Designing a minibinder against a Kangiellaceae hydrolase

The target is an alpha/beta fold family hydrolase from Kangiellaceae, possibly a single domain of the full protein.

Target sequence: MTDIVKPLVIFSHGKVSGPKGSRIQALSKIAERMGFEVESLDYRRLPTNERVVKLNNHLANLQRPYILVGTSMGGYVSAVAGIENHPLGMFLISPAIYLDGYAEAELENVKCPVTIVHGWKDDIVPVTNVIKFAQAAGANLHIFDGGHRLREKLSETESCFEQFLRQCFIESSIDMPLKDAVNQ

Starting minibinder, 63 residues: MSKKLRKILEIFELFRNPTRFKFQVTFEEDGEEITLFVYFFKEEDGKLKLLYKVRKKKKKKKK

Predicted starting complex, target first:
Amino acid sequence: MTDIVKPLVIFSHGKVSGPKGSRIQALSKIAERMGFEVESLDYRRLPTNERVVKLNNHLANLQRPYILVGTSMGGYVSAVAGIENHPLGMFLISPAIYLDGYAEAELENVKCPVTIVHGWKDDIVPVTNVIKFAQAAGANLHIFDGGHRLREKLSETESCFEQFLRQCFIESSIDMPLKDAVNQ
Amino acid sequence: MSKKLRKILEIFELFRNPTRFKFQVTFEEDGEEITLFVYFFKEEDGKLKLLYKVRKKKKKKKK
């Protein structure tokens, strides 16, 4: 067996959802088709600070390239952990950033590609919060005509995710394994 | 200038703190997809300058 290390996509779900939600399953299929391995951590019943600790502990034990994907509270968790670690990139869906009770200063000095999708009509996380973060992070920001869940923009979100994964692949110097094992 | 574009640019002028000097914002307005390409560069006195370019594209929906 060749010692090929597959890059990993790590999903962090939102406050009231779980690790096997339909959005995560759809994005997992995209990542797998593009040669990534996927994980979806279970944060249910953990407060926000413990979710950050769980993700940081998980990343500290990894010896492989990884990408963080997070939705809402999971977007905040991914952003905080991503700044403290070295992901290939972060894909953030309606991230719960710059809200009361969240550490604001820790969301600077981002060192990886970031793509954010957000809704103009988001009444939970104001779009201005993510516009501010996008400038701080140098992110690629996509703002759709939708609310916090972006239910009307599923296919657009998936397209952004595929484009983001291609960006991470190009900007990394790591050869990505394909589904076809011919290169073994 | 559209209201959404003006709002985005005003936020960027107010909070000039990039870690990357080139990025983009894409949004929808009046049936168009609008891409704002943002460029920050540092002048010799250390001050940041913001430049931008706008691209408009009509949205297509496949059925």
């Amino acid at each position: 067996m060749t010692d090929i290390v597959k890059p990993l996509v790590i999903f962090s779900h939102g406050k009231v959802s779980g690790p096997k939600g339909s959005r995560i399953q759809a994005l997992s299929k995209i990542a797998e088709r593009m040669g990534f391995e996927v994980e979806s951590l279970d944060y249910r019943r953990l407060p926000t600070n413990e979710r950050v600790v769980k993700l940081n502990n998980h990343l500290a034990n990894l010896q492989r390239p990884y990408i963080l994907v997070g939705t809402s509270m999971g977007g905040y968790v991914s952003a905080v952990a991503g700044i403290e670690n070295h992901p290939l990139g972060m894909f953030l869906i309606s991230p719960a950033i710059y809200l009361d009770g969240y550490a604001e200063a820790e969301l600077e000095n981002v060192k990886c590609p970031v793509t954010i999708v957000h809704g103009w009509k988001d009444d939970i996380v104001p779009v201005t919060n993510v516009i501010k973060f996008a400038q701080a992070a140098g992110a690629n920001l996509h703002i759709f005509d939708g609310g916090h869940r972006l239910r009307e923009k599923l296919s657009e979100t998936e397209s952004c995710f595929e484009q983001f994964l291609r960006q991470c692949f190009i900007e990394s110097s790591i050869d990505m394994p394909l589904k076809d094992a011919v290169n073994q | 200038m559209s209201k959404k574009l003006r709002k985005i640019l005003e936020i960027f002028e107010l909070f000039r703190n990039p870690t990357r000097f080139k990025f983009q914002v894409t949004f929808e307005e009046d049936g168009e997809e609008i891409t704002l390409f943002v460029y920050f560069f540092k002048e010799e006195d250390g001050k940041l300058k913001l430049l931008y370019k706008v691209r408009k594209k009509k949205k297509k929906k496949k059925k």

The site on the target comprises a helix spanning Thr128 to Ala137, a turn, and a strand from Asn140 to Ile143, with nearby loops supplying Glu108, Val110, Trp120 and Asp145. Every structure and binding outcome here is computed, not measured. Each design is made from and compared with the best so far, called the reference. The first reference is the starting binder, which the model cannot place reliably on the target.

Design 1. Lys22Pro + Val25Ile + Glu43Met alters a loop and the binder's first two strands, where the old residues have no assignable contacts. The design is predicted to bind worse, and the edits are dropped. Its placement is still uncertain, so contacts offer no explanation.

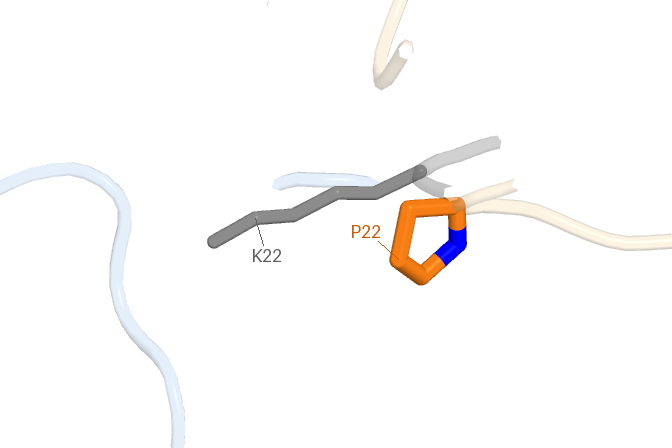
Lys22Pro, with the old binder overlaid on the new pose, the old side chain gray and the new orange; target residues, blue when drawn, are too distant to appear. In every panel, a dashed line is a polar contact in that particular model; the discussion ignores those that don't recur across predictions.

Design 2. Lys4Arg + Phe12Lys + Glu28Thr changes the binder's helix at 4 and 12 and its first strand at 28, again with no known partners. The calculation disfavors the set and still settles on no binding geometry. The starting binder remains the reference.

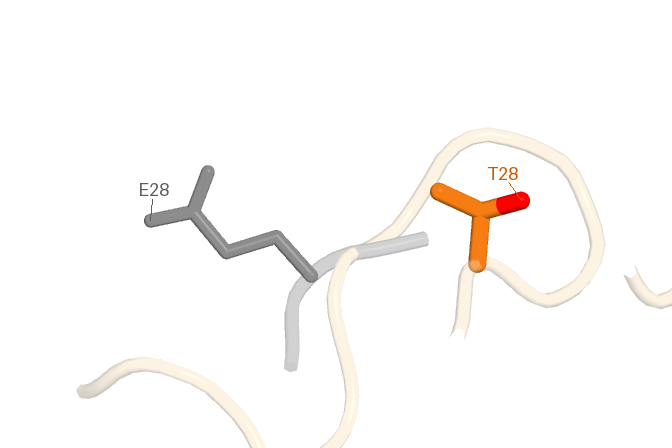
Glu28Thr, with the old binder overlaid on the new pose and no target residue near enough to draw.

Design 3. Phe12Leu + Phe21Lys + Val25Ile edits the helix, the following loop and the first strand, none of which has defined contacts. The result is a large predicted gain, and this becomes the reference. Binder Leu12 now rests against target Ile131, while Ile25 nestles among target Ile131, Leu141 and Ile143. Binder Lys21 hydrogen-bonds to the target backbone at Glu108, Val110 and Ala136 and lies along Ala137 and Gly138. Aliphatic side chains plausibly suit the hydrophobic patch, and lysine can donate to exposed carbonyls at a helix end. No edit earns sole credit, and Ile25 does not suffice in design 1.

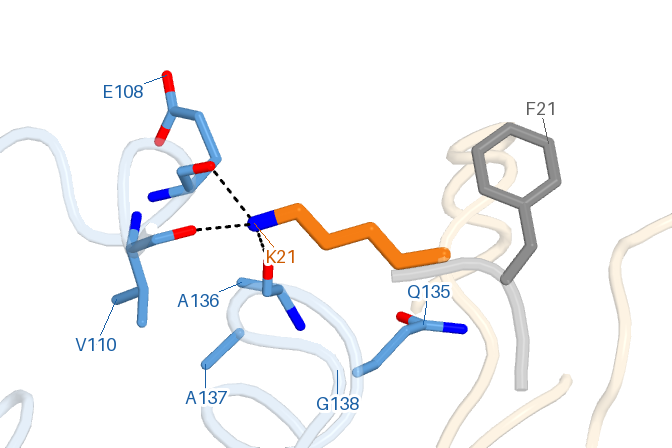
Phe21Lys with target Glu108, Val110 and Gln135 to Gly138.

Design 4. Asn17Asp + Lys21Phe + Ile25Val replaces an asparagine touching target Gln135, the backbone-bonding lysine and the isoleucine in the hydrophobic patch. These edits are expected to reduce affinity greatly and are not kept. Phe21 lies against target Ala136 to Gly138 without hydrogen bonds, Val25 no longer reaches Ile131, and Asp17 only grazes Gln135. Lost polar bonds and looser packing probably combine.

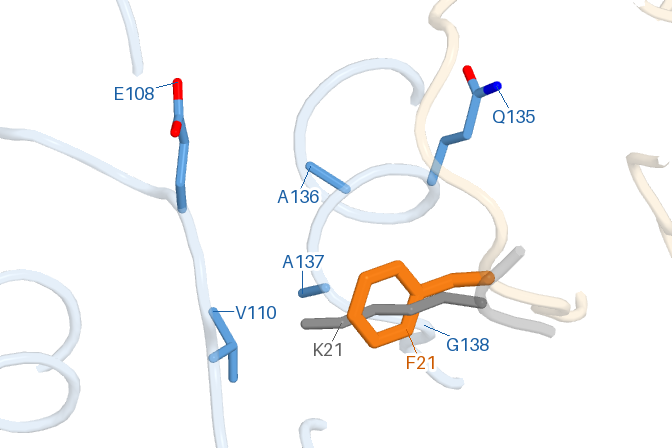
Lys21Phe with target Glu108, Val110 and Gln135 to Gly138.

Design 5. The edits are Ile8Ser + Gln24Glu + Ile25Val + Lys62Thr. In the reference, Ile8 touches target Trp120, Ile25 fills the patch, and Lys62 has no lasting partner. Gln24 pairs its backbone with target Ala139 and Leu141 and hydrogen-bonds to Asn140. By the model, this design is far less likely to bind, so the reference stands. No dependable placement emerges, perhaps because both helix and strand give up hydrophobic surface.

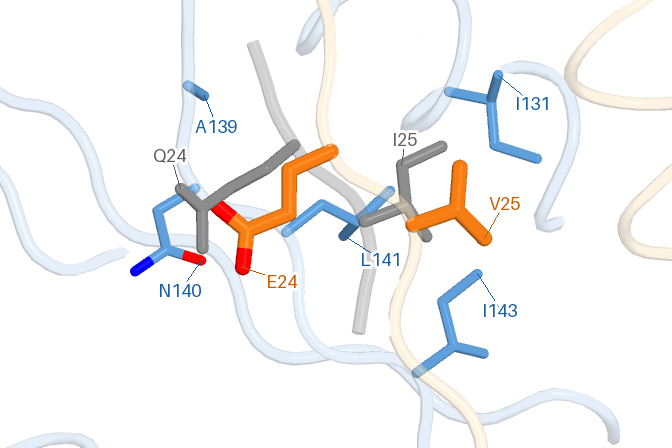
Gln24Glu + Ile25Val overlaid on the reference pose, with target Ile131, Ala139, Asn140, Leu141 and Ile143.

Design 6. Leu12Phe + Lys21Phe + Ile25Val + Arg55Glu reverses design 3, whose residues engage the target's patch and helix end, and changes a third-strand arginine with no steady contact. A large predicted loss follows, and the set is discarded. The binder again lacks a settled position. Since it is simply the starting sequence plus Arg55Glu, that charge reversal alone does not establish a predicted interface.

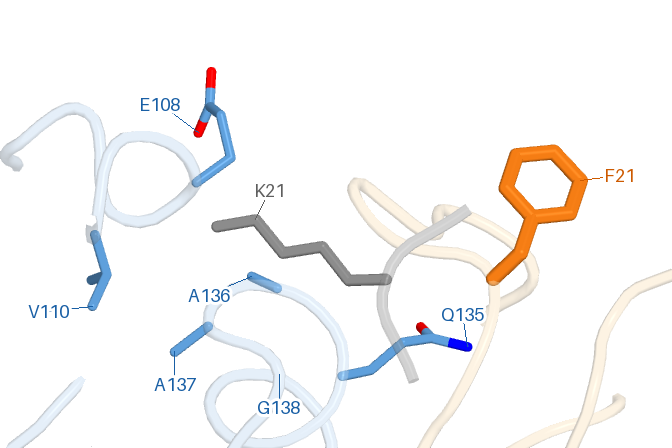
Lys21Phe overlaid on the reference pose, with target Glu108, Val110 and Gln135 to Gly138.

Design 7. Lys4Tyr + Thr26Leu + Phe27Ile replaces Lys4 and Phe27, which both touch target Trp120, the lysine also forming a salt bridge with Asp145. Thr26 lies against target His142 and pairs its backbone with Leu141 and Ile143. The design is predicted to bind much worse and is set aside. It cannot be placed reliably, possibly because both the salt bridge and the aromatic contact are removed.

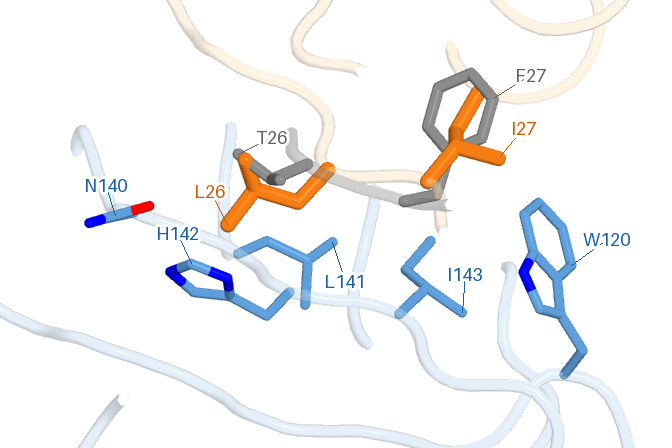
Thr26Leu + Phe27Ile overlaid on the reference pose, with target Trp120 and Asn140 to Ile143.

Design 8. In Asn17Glu + Phe40Glu + Phe41Ile, the old Asn17 touches target Gln135; on the binder's second strand, Phe41 just brushes that residue and Phe40 has no steady partner. The calculation favors this design, which becomes the reference. Glu17 makes a backbone hydrogen bond with target Gln135, Ile41 and Thr19 settle against the same residue, and binder Phe15 gains contact with target Ile131. A closer fit around the target helix may explain the gain, though no edit is isolated.

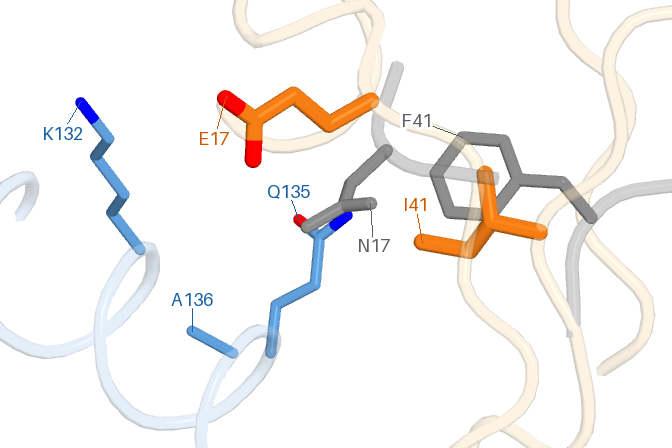
Asn17Glu + Phe41Ile with target Lys132, Gln135 and Ala136.

Design 9. Ile11Ala + Phe15Leu + Phe27Leu + Glu28Arg alters both helix and first strand. Ile11 touches target Thr128 and Ile131, Phe15 covers Ile131 and Lys132, Phe27 meets Trp120, and Glu28 skims Ile143 and Asp145. The outcome is a predicted loss, leaving the reference unchanged. Ala11 and Leu15 miss target Ile131, Leu27 leaves Trp120, and Lys4 loses its salt bridge to Asp145. Binder Ile8 now reaches Ile131, but apparently cannot compensate for the smaller side chains.

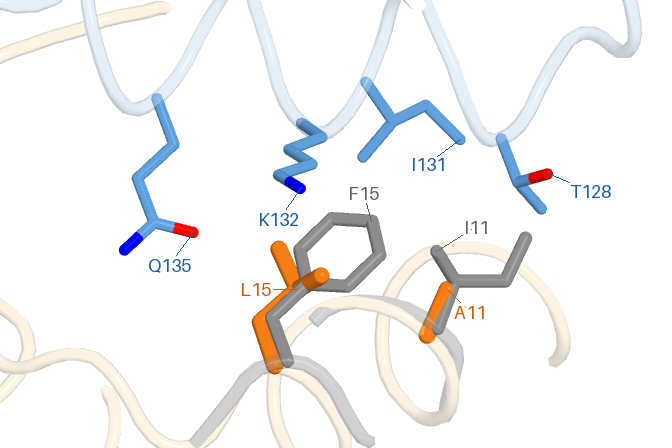
Phe15Leu + Ile11Ala with target Thr128, Ile131, Lys132 and Gln135.

Design 10. Phe23Asn + Gln24Asp + Ile25Trp + Phe27Ile rewrites the first strand. Phe23 lies over target Ala134, Gln135 and Gly138, while the others engage the target strand, the patch and Trp120, respectively. The calculation strongly disfavors the design, and it is dropped. With no trustworthy pose, the cause is uncertain: tryptophan may crowd the patch, and both phenylalanine rings are gone.

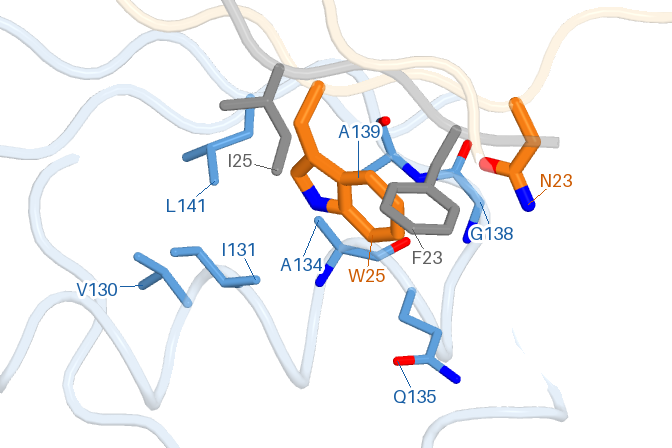
Phe23Asn + Ile25Trp overlaid on the reference pose, with target residues including Ile131, Ala134, Gln135 and Leu141.

Design 11. Leu14Asp + Glu43Met + Leu50Ile + Arg55Glu changes residues in the helix and the second and third strands, none in steady contact with the target. The design is predicted to bind better and becomes the reference. The new residues also form no lasting contacts, although binder Lys7 now meets target Trp120. Contacts do not fully explain this; an indirect effect on the binder's fold or charge is possible.

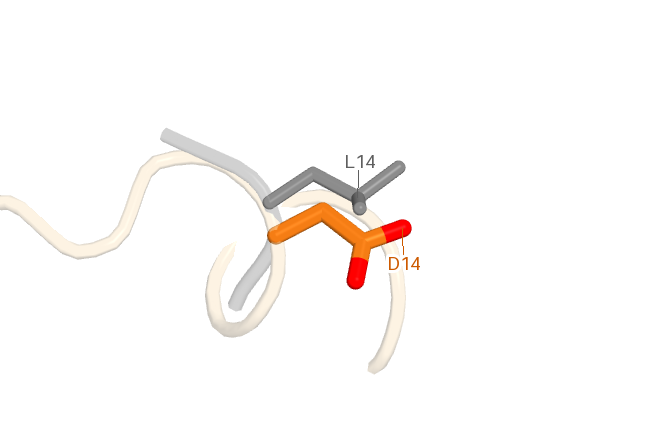
Leu14Asp, with no target residue near enough to draw.

Design 12. Leu12Phe + Ile25Val + Ile41Phe restores starting residues where Leu12 touches target Ile131, Ile25 fills the patch, and Ile41 now only grazes Gln135. Affinity is expected to fall sharply, so the reference holds. Phe12 still touches Ile131 and Phe41 rests on Gln135, but Val25 loses Ile131, as in design 4. That gap is a plausible contributor. Binder Glu28 no longer sits close to the like-charged target Asp145, evidently without enough benefit.

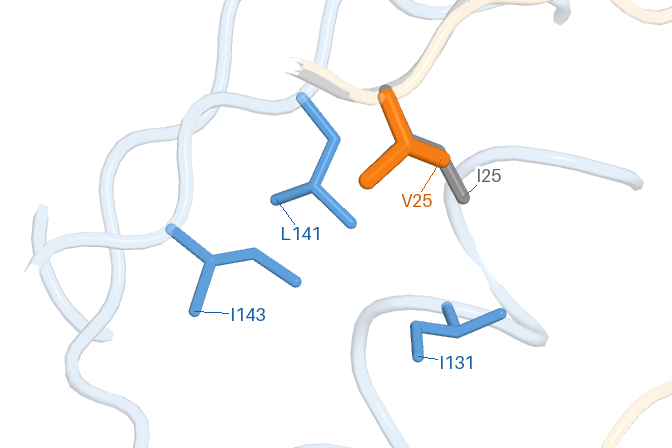
Ile25Val with target Ile131, Leu141 and Ile143.

Design 13. Phe23Gly + Gln24Arg + Thr26Gln removes the ring over the target's helix end and swaps the strand-pairing residues beside target Asn140 and His142. The model makes this design much less likely to bind, and it is not kept. Backbone pairing survives, and Gln26 adds a hydrogen bond to His142. However, Gly23 hardly reaches the target, Arg24 lacks the Asn140 hydrogen bond, and contacts shift across the binder's helix and loop. Strand pairing seems to need suitable side chains around it.

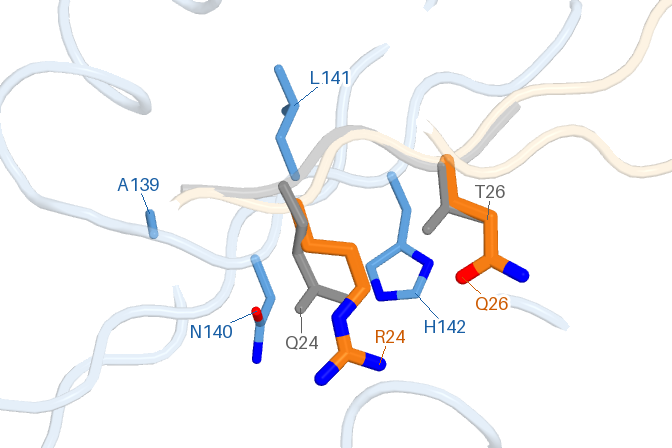
Thr26Gln + Gln24Arg with target Ala139, Asn140, Leu141 and His142.

Design 14. Ile11Leu + Lys21Leu + Phe27Glu affects, in order, contacts with target Thr128 and Ile131, hydrogen bonds to the backbone of Glu108 and Ala136, and packing against Trp120. The predicted loss is large, and the edits are discarded. The model finds no consistent placement. Likely reasons are that leucine's side chain cannot donate hydrogen bonds and that glutamate poorly replaces a ring beside tryptophan.

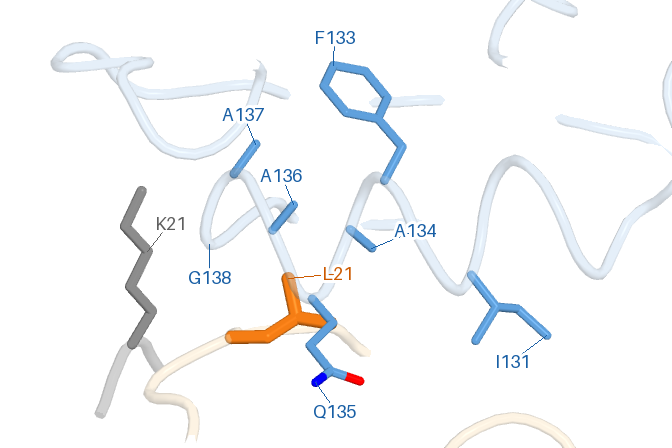
Lys21Leu overlaid on the reference pose, with target Ile131 and Phe133 to Gly138.

Design 15. In Leu12Gln + Phe15Trp + Glu17Gln, the old Leu12 and Phe15 cover target Ile131, Phe15 also touches Lys132, and Glu17 has its backbone hydrogen bond with Gln135. This design is predicted to bind far worse, so the reference stays. Trp15 spreads onto target Gln135, but Gln12 disengages and Gln17 loses the bond. Binder Ile8 replaces Ile11 at target Ile131, and Lys21 loses its bond to Glu108. A polar residue at 12 and a bulkier ring at 15 may unseat the helix.

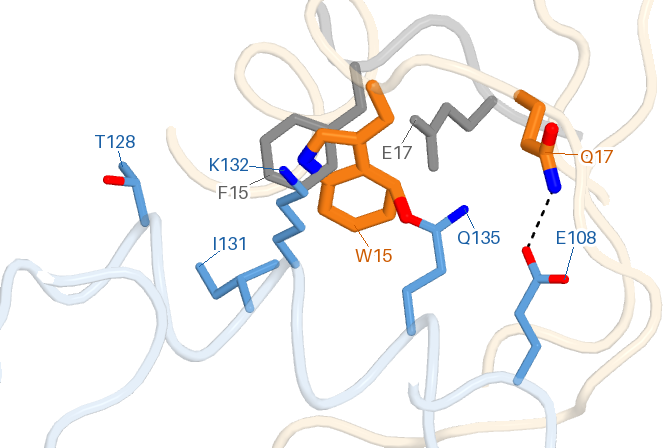
Phe15Trp + Glu17Gln with target Glu108, Thr128, Ile131, Lys132 and Gln135.

Design 16. Phe15Pro + Pro18Ala + Gln24Arg replaces the ring on target Ile131 and Lys132, a loop proline grazing Gln135, and the glutamine bonded to Asn140. The set is expected to reduce affinity greatly and is dropped. Neither Pro15 nor Ala18 holds a target contact, and Arg24 again keeps backbone pairing without the Asn140 hydrogen bond. These losses probably matter, and proline may also distort the binder's helix.

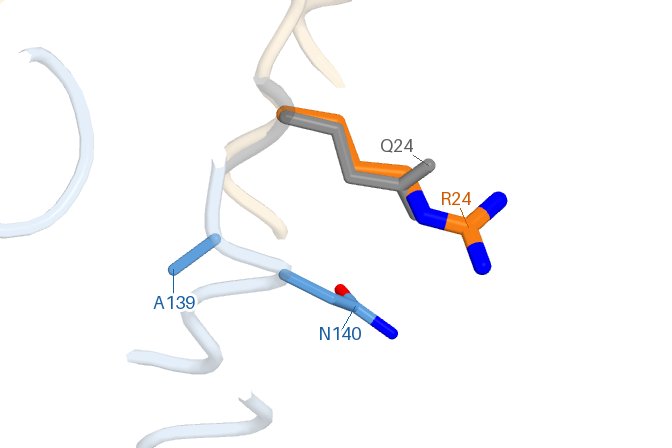
Gln24Arg with target Ala139 and Asn140.

The best overall is design 11, which carries the edits of designs 3, 8 and 11. It is predicted to bind far better than the start, with a confidently modelled interface.

Final sequence: MSKKLRKILEILEDFREPTRKKFQITFEEDGEEITLFVYEIKMEDGKLKILYKVEKKKKKKKK

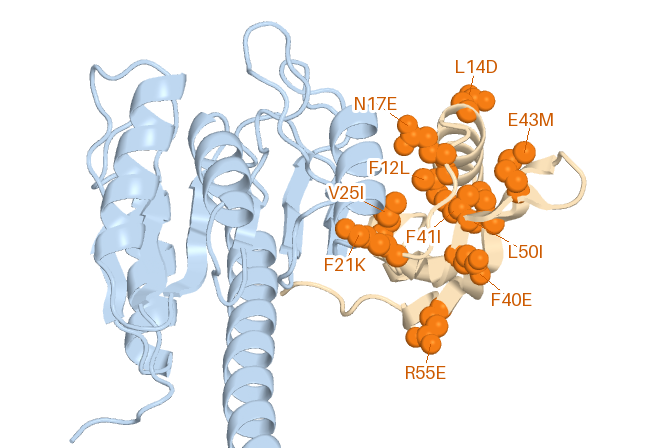
The whole final complex, with the target pale blue, the binder pale orange and side chains that differ from the start as orange spheres.

Because edits always come in groups, preferences at single positions are inferences. The predictions favor a binder strand whose residues 24 and 26 pair with the target backbone at Ala139, Leu141 and Ile143. On that strand they favor phenylalanine at 23 over the target's helix end, glutamine at 24 to bond with Asn140, isoleucine at 25 to span Ile131, Leu141 and Ile143, and phenylalanine at 27 against Trp120.

On the binder's helix, they favor hydrophobic Ile11, Leu12 and Phe15 around target Ile131, with Lys4, Lys7 and Ile8 against target Trp120 and Lys4 also pairing with Asp145. In the loop, they favor lysine at 21 to donate hydrogen bonds to the target backbone, with Glu17 and Thr19 beside target Gln135. The edits to avoid, by these predictions, are hydrophobic replacements at 21, valine or tryptophan at 25, charged residues at 24, proline at 15, and smaller or polar substitutes for the side chains covering the target helix and Trp120.